# A nanobody against a STAS-like domain-containing protein

Target, a STAS-like domain-containing protein from a Hyphomicrobiales bacterium: MIRVLDIVPSADTTEQGLALLTHLLRGLRQEGDVVISFDGLRTATPSFVNASFVELLRDYPLEEIKRRVKVVKSTRLINEVIKERLFREAKLRAA

Starting nanobody, numbered sequentially along the chain: QVQLVESGGGLVQAGGSLRLSCAASGYIDDDYTMGWFRQAPGKEREGVAAMRLAFDFTLYADSVKGRFTISRDKGKNTVYLQMDSLKPEDTATYYCAAGEGYLRPKGYTQWGQGTQVTVSS

In silico complex, binder last:
Amino acid sequence: MIRVLDIVPSADTTEQGLALLTHLLRGLRQEGDVVISFDGLRTATPSFVNASFVELLRDYPLEEIKRRVKVVKSTRLINEVIKERLFREAKLRAA
Amino acid sequence: QVQLVESGGGLVQAGGSLRLSCAASGYIDDDYTMGWFRQAPGKEREGVAAMRLAFDFTLYADSVKGRFTISRDKGKNTVYLQMDSLKPEDTATYYCAAGEGYLRPKGYTQWGQGTQVTVSS
Repeated sequence: MIRVLDIVPSADTTEQGLALLTHLLRGLRQEGDVVISFDGLRTATPSFVNASFVELLRDYPLEEIKRRVKVVKSTRLINEVIKERLFREAKLRAA
Repeated sequence: QVQLVESGGGLVQAGGSLRLSCAASGYIDDDYTMGWFRQAPGKEREGVAAMRLAFDFTLYADSVKGRFTISRDKGKNTVYLQMDSLKPEDTATYYCAAGEGYLRPKGYTQWGQGTQVTVSS
């Protein structure tokens, strides 16, 4: 399990998102699911989400990300930013 | 369209070092990733290292992390792979690539011809 606050002090910047991305891609290169905990965070910016979750689409299709990347101990606001950005970018790449 | 030319391969003893170069002829979009891949006979081509050019963000395969370093010289339009503490298992043809992926080859659209690295025990 990956805890966001164990990697970065907040979910605010592109640089923080890229730090999370490294862990997500390493997890996805292994078998099984990648579990990410947002425990201790109430929000995440679009910049953070773009640089972490949306960047996964460079190597993995949306349906694999949805199946293998599990977000836990999150908030509705964080979940909404992740979903909106990820699905929007996947749709643009399919067009 | 970019042309990629690798150089710097060769024969080296286990524990030794090599530095690979990848010269690019033409414009590479900052939104691109430059990657190093390798393929040994009878095996699948695998990602070794990647760099997202816009941020100089780097990634490594677990098998090479701590031993290999990807870098670039933007002024020379060249990407490098410094390979230290080489092992016989690192023996392969090494390819430079450009595209929109990270460590998976399918995200790459431009490929060099490859350079051979042989690590003897």

All structures and binding effects described here are computed predictions, not measurements.

## CDR loops at the target helices

For the R52->F + G101->Y mutant, the predicted strength of binding shrinks sharply. In the parent, CDR2 residue R52 forms a salt bridge with target E55 and lies against target R58 despite their like charges, while G101 in CDR3 only grazes target R58 and D59. The mutant cannot be placed reliably on the target. Losing the salt bridge or crowding the glycine's position could each be responsible.

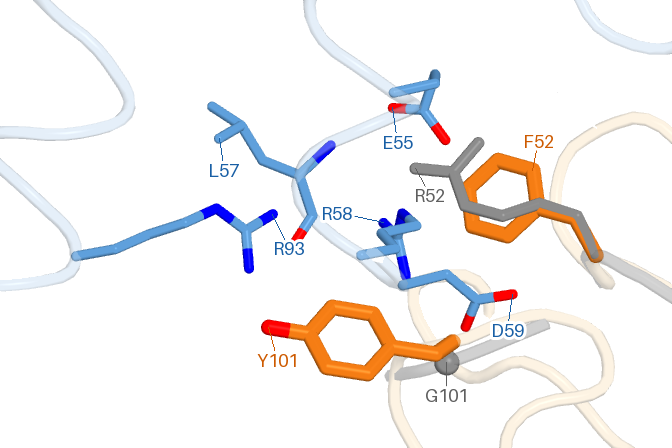
R52->F + G101->Y laid onto the parent's pose near target E55, R58 and D59, with old side chains in gray, new ones in orange and target residues in blue. These views use one predicted model apiece and draw its polar contacts as dashes; the text follows the consensus of the predictions, so the two can differ.

Y102->F on the binder: predicted binding down against the parent. Y102 in CDR3 rests on target L21, L25 and R58 and hydrogen-bonds to target E55. Phenylalanine keeps the packing and the backbone hydrogen bond to target D59, but has no hydroxyl to offer E55. Binder D62 also loses its salt bridge with target R26, and binder L59 its contact with target T22. In this setting, the hydroxyl seems to help seat the binder.

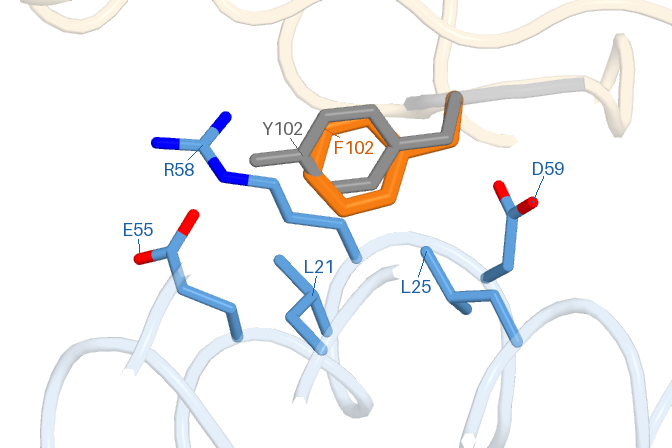
Y102->F with target L21, L25, E55, R58 and D59.

After D31->T + E100->A, the binder is expected to show a loss in affinity relative to the parent. Both positions hydrogen-bond to target R58 through their backbones, and these bonds survive. What disappears is the salt bridge from D31 in CDR1 to the same arginine. Binder T33 picks up a hydrogen bond to R58, apparently too little to make up for the charge pair.

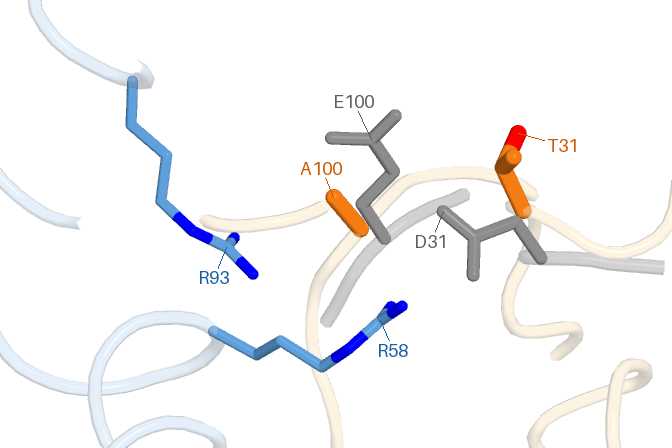
D31->T + E100->A with target R58 and R93.

The L103->W mutant is predicted to gain affinity for the target, and it becomes the parent. Like the leucine, this CDR3 tryptophan packs against target R29 and makes a backbone hydrogen bond to target D59. The neighboring binder R104 adds a backbone bond to D59, though it also comes near the like-charged target R68. A broad indole ring may cover an arginine better than leucine does, but the contacts at 103 do not themselves explain the gain.

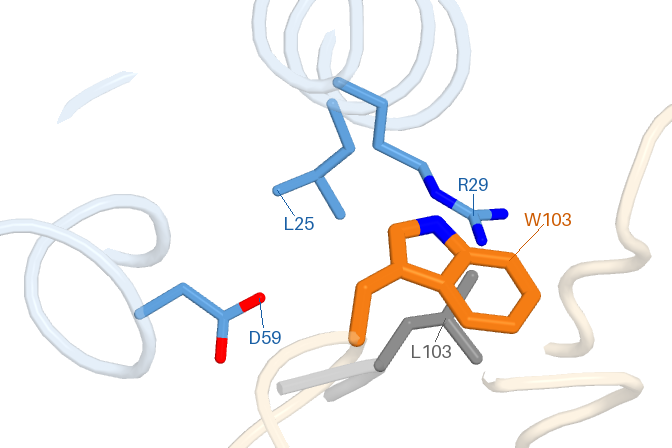
L103->W with target L25, R29 and D59.

Should Y102->I be made, predicted recognition of the target deteriorates. Isoleucine still touches target L25, E55 and R58, but it no longer reaches L21 and cannot hydrogen-bond to E55. Binder R104 also loses the salt bridge it makes with target E64 in the parent. A short, branched side chain probably fills this site less well than a ring.

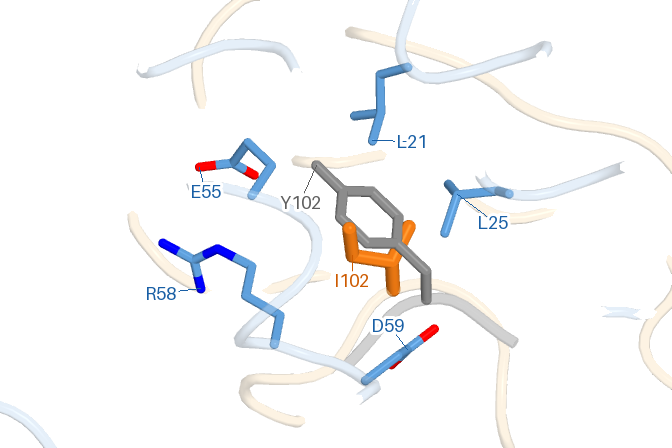
Y102->I with target L21, L25, E55, R58 and D59.

## CDR2 and CDR3 around target E55

Taken together, R52->V + E100->R + Y102->W + R104->K appear to disfavor predicted binding strongly. Valine cannot reproduce the salt bridge from R52 to target E55, and tryptophan changes the shape of the other side chain bonded to that glutamate. Lysine keeps the charge at 104 but lacks the guanidinium group. No dependable pose emerges, so the damage cannot be assigned to one replacement.

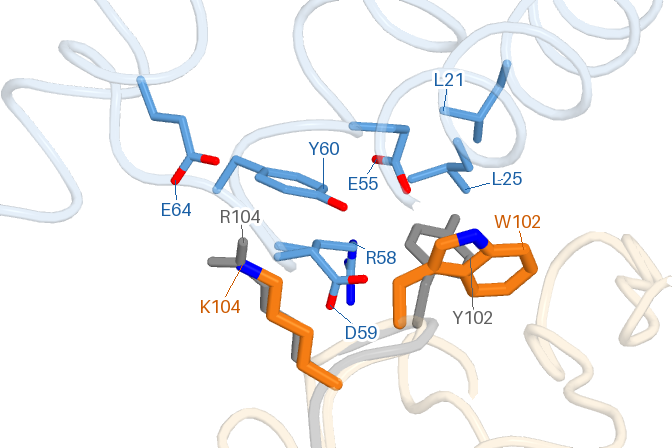
Y102->W and R104->K laid onto the parent's pose, with target L21, L25, E55, R58, D59, Y60 and E64.

For the R52->Q mutant, the computed strength of binding drops steeply. Glutamine is polar but shorter and uncharged, so it cannot form the salt bridge with target E55. This replacement alone leaves the complex without a settled pose, even though it removes a positive charge from beside target R58. In this parent, the arginine's pairing with E55 evidently outweighs that repulsion.

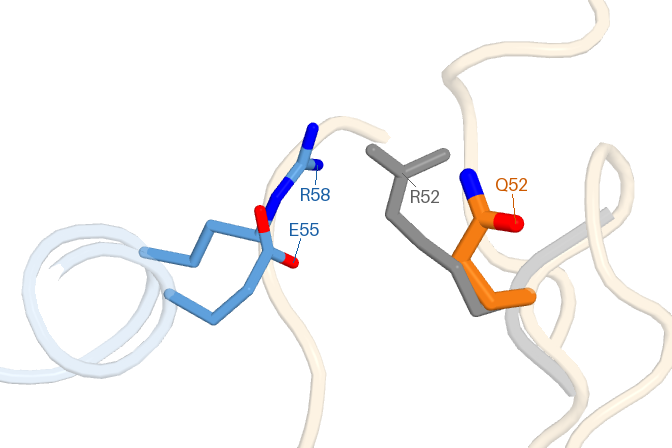
R52->Q laid onto the parent's pose, with target E55 and R58.

L59->D + Y102->A on the binder: modelled binding far down against the parent. L59 in CDR2 packs on target T22, while Y102 spans target L21, L25 and R58. The mutant puts a charge in place of the first contact and cuts the ring of the second back to a methyl group. Its placement is uncertain, plausibly because so much nonpolar surface is gone.

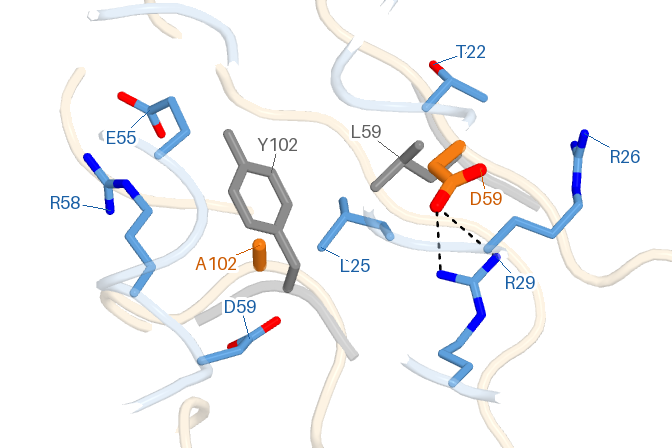
L59->D + Y102->A with target T22, L25, R26, R29, E55, R58 and D59.

After A54->K + F55->Y + E100->R + W103->L, the binder shows roughly the same predicted affinity as the parent, which is retained. Binder position 54 makes no lasting target contact with either side chain. Y55 covers target T14 and L18 as F55 does, R100 keeps the backbone bond to target R58, and L103 still meets target R29 and D59. Since returning to leucine might be expected to cost something, another replacement may compensate, but none is isolated here.

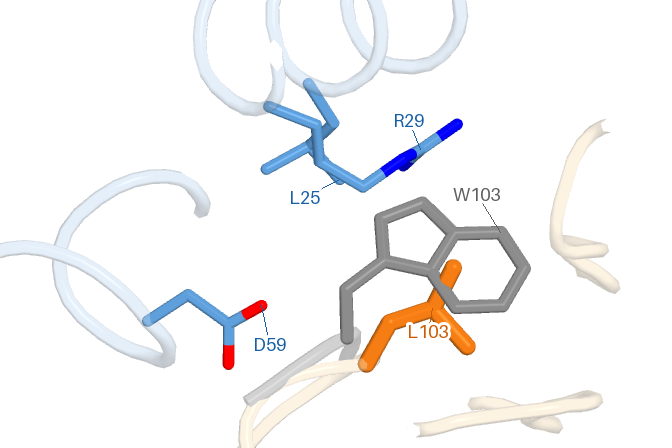
W103->L with target L25, R29 and D59.

The Y102->F mutant, now made in the parent carrying W103, is predicted to lose much of its affinity. The ring still packs on target L21, L25 and R58 and touches E55, but the hydrogen bond to E55 is again missing. No contacts change elsewhere, which supports a role for the hydroxyl in these designs. The contacts do not show why the penalty is larger this time.

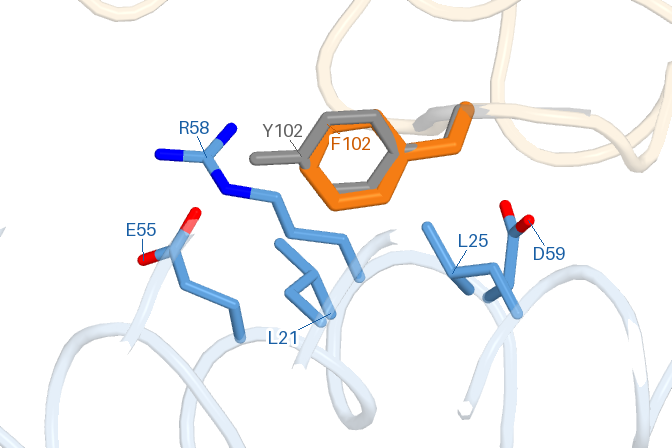
Y102->F in the W103 background, with target L21, L25, E55, R58 and D59.

Should T33->P + R52->H + F57->Y + Y102->I be made, recognition of the target is expected to deteriorate severely. The mutant has no well-defined pose. Both of the parent's polar links to target E55 are altered, and isoleucine at 102 has already fared poorly alone. Proline may also distort CDR1. Against that background, nothing can be concluded about binder position 57, where phenylalanine packs on target L18 and L21.

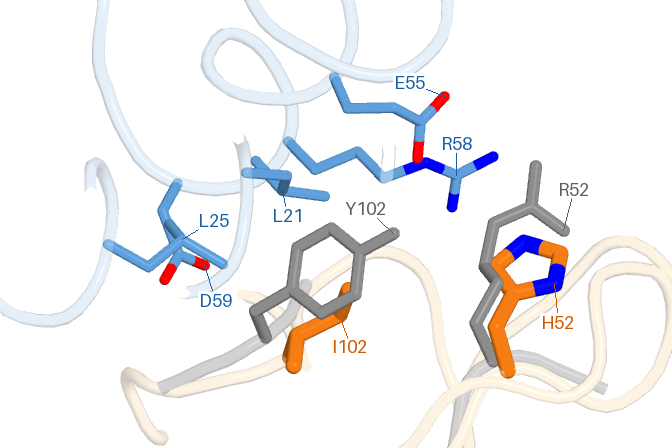
R52->H and Y102->I laid onto the parent's pose, with target L21, L25, E55, R58 and D59.

## The rim at target R58 and D59

As a set, D31->N + L59->G + E100->Y + G101->S appear to disfavor binding in the model. N31 keeps the backbone bond to target R58 but loses the salt bridge, G59 gives up the packing on target T22, and binder R104 loses its backbone bond to target D59. Y100 preserves the backbone bond to R58. New hydrogen bonds, from binder S101 to D59 and from binder T33 to R58, seem not to offset the losses.

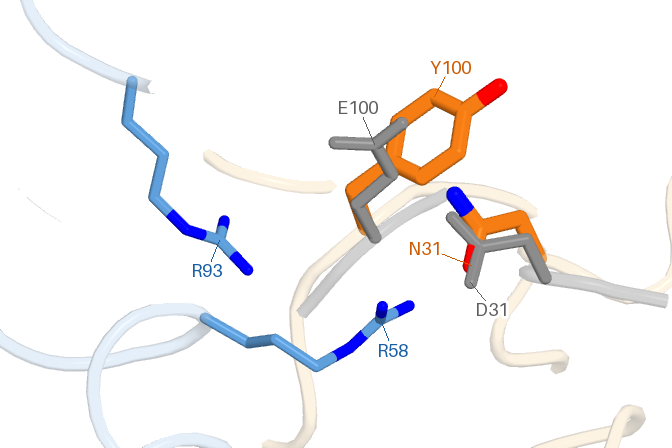
D31->N and E100->Y with target R58 and R93.

For the E100->A mutant, the predicted strength of binding persists at about the same level, and the parent stays. Position 100 holds target R58 through its backbone, which alanine does equally well. The glutamate side chain therefore looks dispensable. This points to D31->T as the likelier cause of the earlier loss with D31->T + E100->A, although that parent lacked W103.

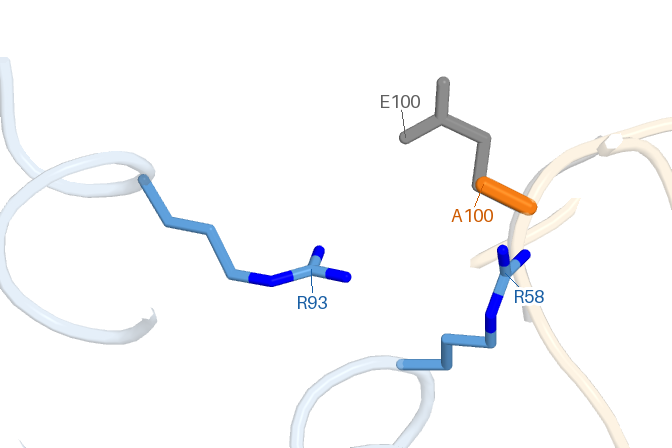
E100->A with target R58 and R93.

F57->G + R104->Y on the binder: predicted binding well down against the parent. Glycine removes the CDR2 ring that covers target L18 and L21, and makes the loop more flexible. Tyrosine displaces an arginine that hydrogen-bonds to target D59, packs on target Y60 and pairs with target E64. Both sides of the interface change at once, and no trustworthy pose remains to tell the effects apart.

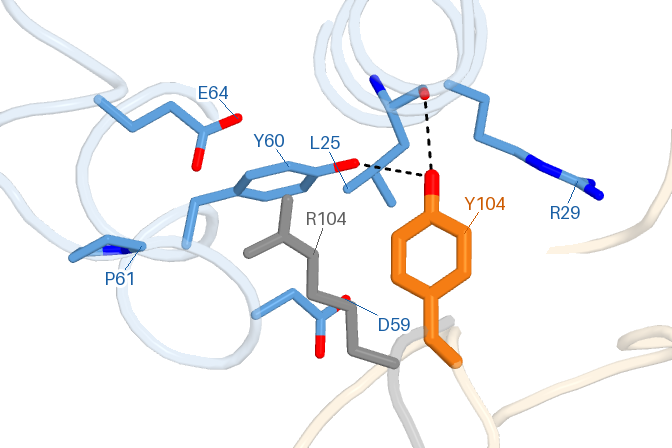
R104->Y with target L25, R29, D59, Y60, P61 and E64.

After E100->R + R104->N, the binder shows a predicted gain in affinity, and both replacements are carried forward. R100 keeps the backbone bond to target R58. N104 retains the hydrogen bonding and packing with target D59, while giving up target Y60 and the salt bridge with target E64. It also removes a positive charge from near target R68. Relief of that repulsion may contribute, but neither replacement is tested alone.

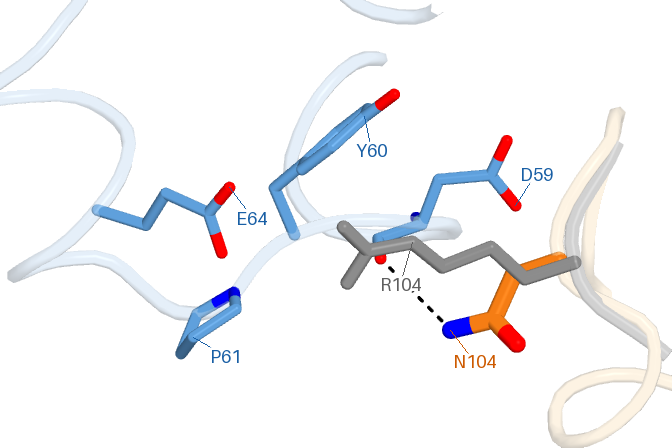
R104->N with target D59, Y60, P61 and E64.

## The surface between target L18 and E55

The R52->W mutant is predicted to lose a great deal of affinity for the target. Tryptophan does yield a defined pose, packing on target E55 and R58 and reaching L18. However, the salt bridge with E55 is gone, and binder R100 loses its backbone bond to R58. With the rest of this parent unchanged, the added packing apparently does not repay those polar contacts.

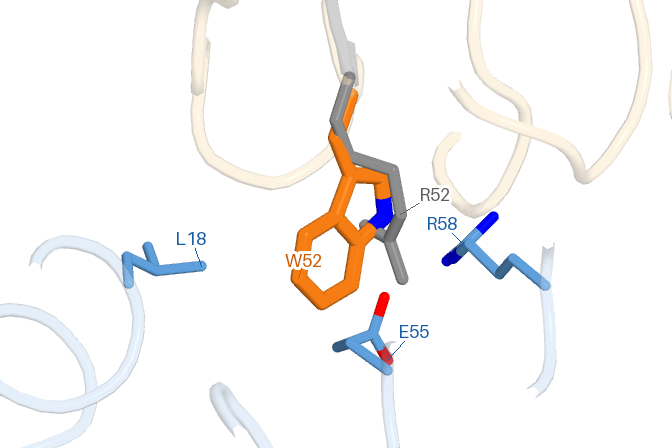
R52->W with target L18, E55 and R58.

Should F55->L + R100->Y + G101->N + Y102->W be made, computed recognition of the target deteriorates markedly. W102 reproduces the tyrosine's contacts, including the hydrogen bond to target E55. Y100 keeps its backbone bond to target R58, and N101 adds a bond to that residue's backbone. The losses lie around them: binder L55 no longer touches target T14, binder F57 leaves target L21, and binder N104 loses its bond to the backbone of target D59. The bulkier residues at 101 and 102 may be shifting the loops.

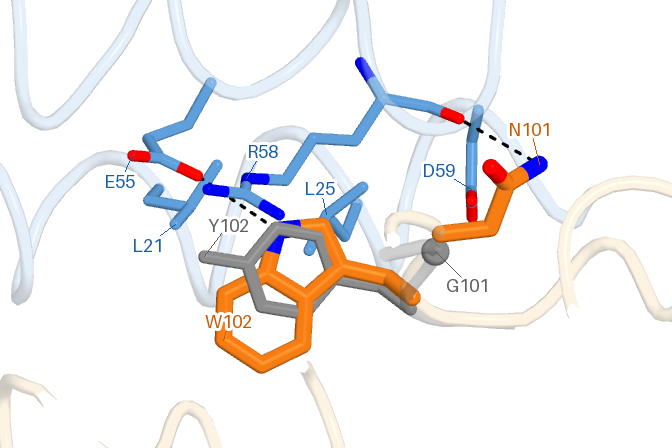
G101->N and Y102->W with target L21, L25, E55, R58 and D59.

Taken together, R52->W + A54->K + F57->Y + Y102->F appear to favor predicted binding, and this mutant replaces the parent. W52 packs on target L18, E55 and R58, while F102 packs on target L21, L25, E55 and R58. Y57 keeps its contacts with target L18 and L21 and adds hydrogen bonds to the side chain and backbone of target T22. K54 makes no steady contact.

R52->W and Y102->F each carry a large predicted penalty alone, so their effects depend on context. The two rings may fit together once neither position makes a polar bond to E55, or the new bonds from Y57 may outweigh the losses. No mutant separates these explanations.

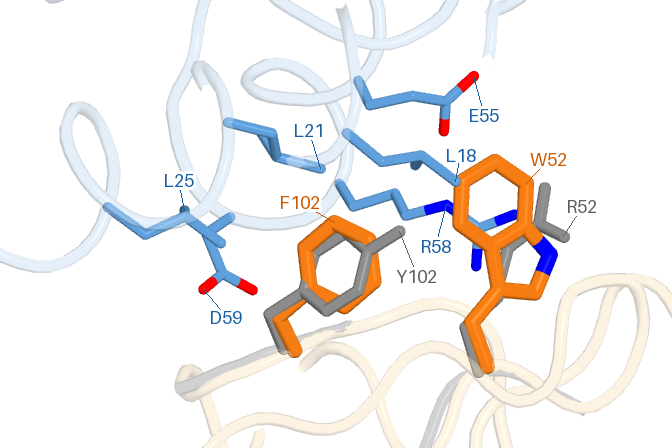
R52->W and Y102->F with target L18, L21, L25, E55, R58 and D59.

## The whole interface

The best design carries R52->W + A54->K + F57->Y + E100->R + Y102->F + L103->W + R104->N. It has a confidently modelled interface and is predicted to bind far better than the starting nanobody.

Final sequence: QVQLVESGGGLVQAGGSLRLSCAASGYIDDDYTMGWFRQAPGKEREGVAAMWLKFDYTLYADSVKGRFTISRDKGKNTVYLQMDSLKPEDTATYYCAAGRGFWNPKGYTQWGQGTQVTVSS

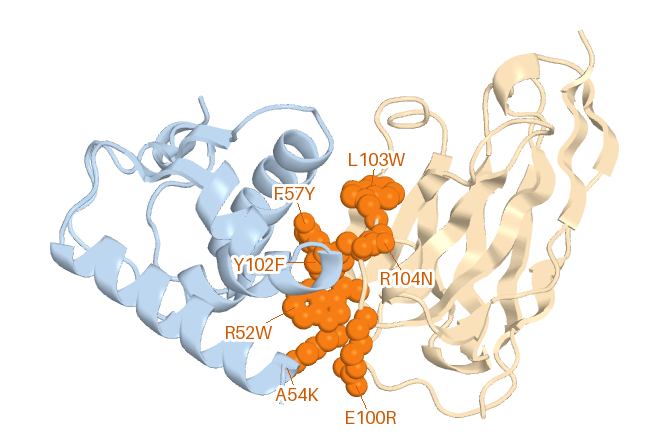
The whole final complex, with the target in pale blue, the binder in pale orange and side chains that differ from the start as orange spheres.

The predictions favor a binder that covers the helical patch of target T14, L18, L21, T22 and L25 with large, mostly aromatic side chains. Binder positions 55, 57 and 102 supply rings and L59 adds nonpolar packing, with tyrosine at 57 also able to bond to T22. Target E55 is met either by a polar pair, binder R52 and Y102, or by the packing of W52 and F102, seen only alongside Y57 and K54. Changing just one member of the polar pair is consistently disfavored.

At the rim, the predictions favor aspartate at binder position 31 for target R58, tryptophan at 103 against target R29, and CDR3 backbone bonds to target R58 and D59. Asparagine suffices at 104 in combination with R100, and positions 54 and 100 appear tolerant. The changes to avoid are small or branched side chains at 102 and, on the weaker evidence of combined replacements, loss of the charge at 31, loss of nonpolar bulk at 55, 57 or 59, and anything larger than glycine at 101.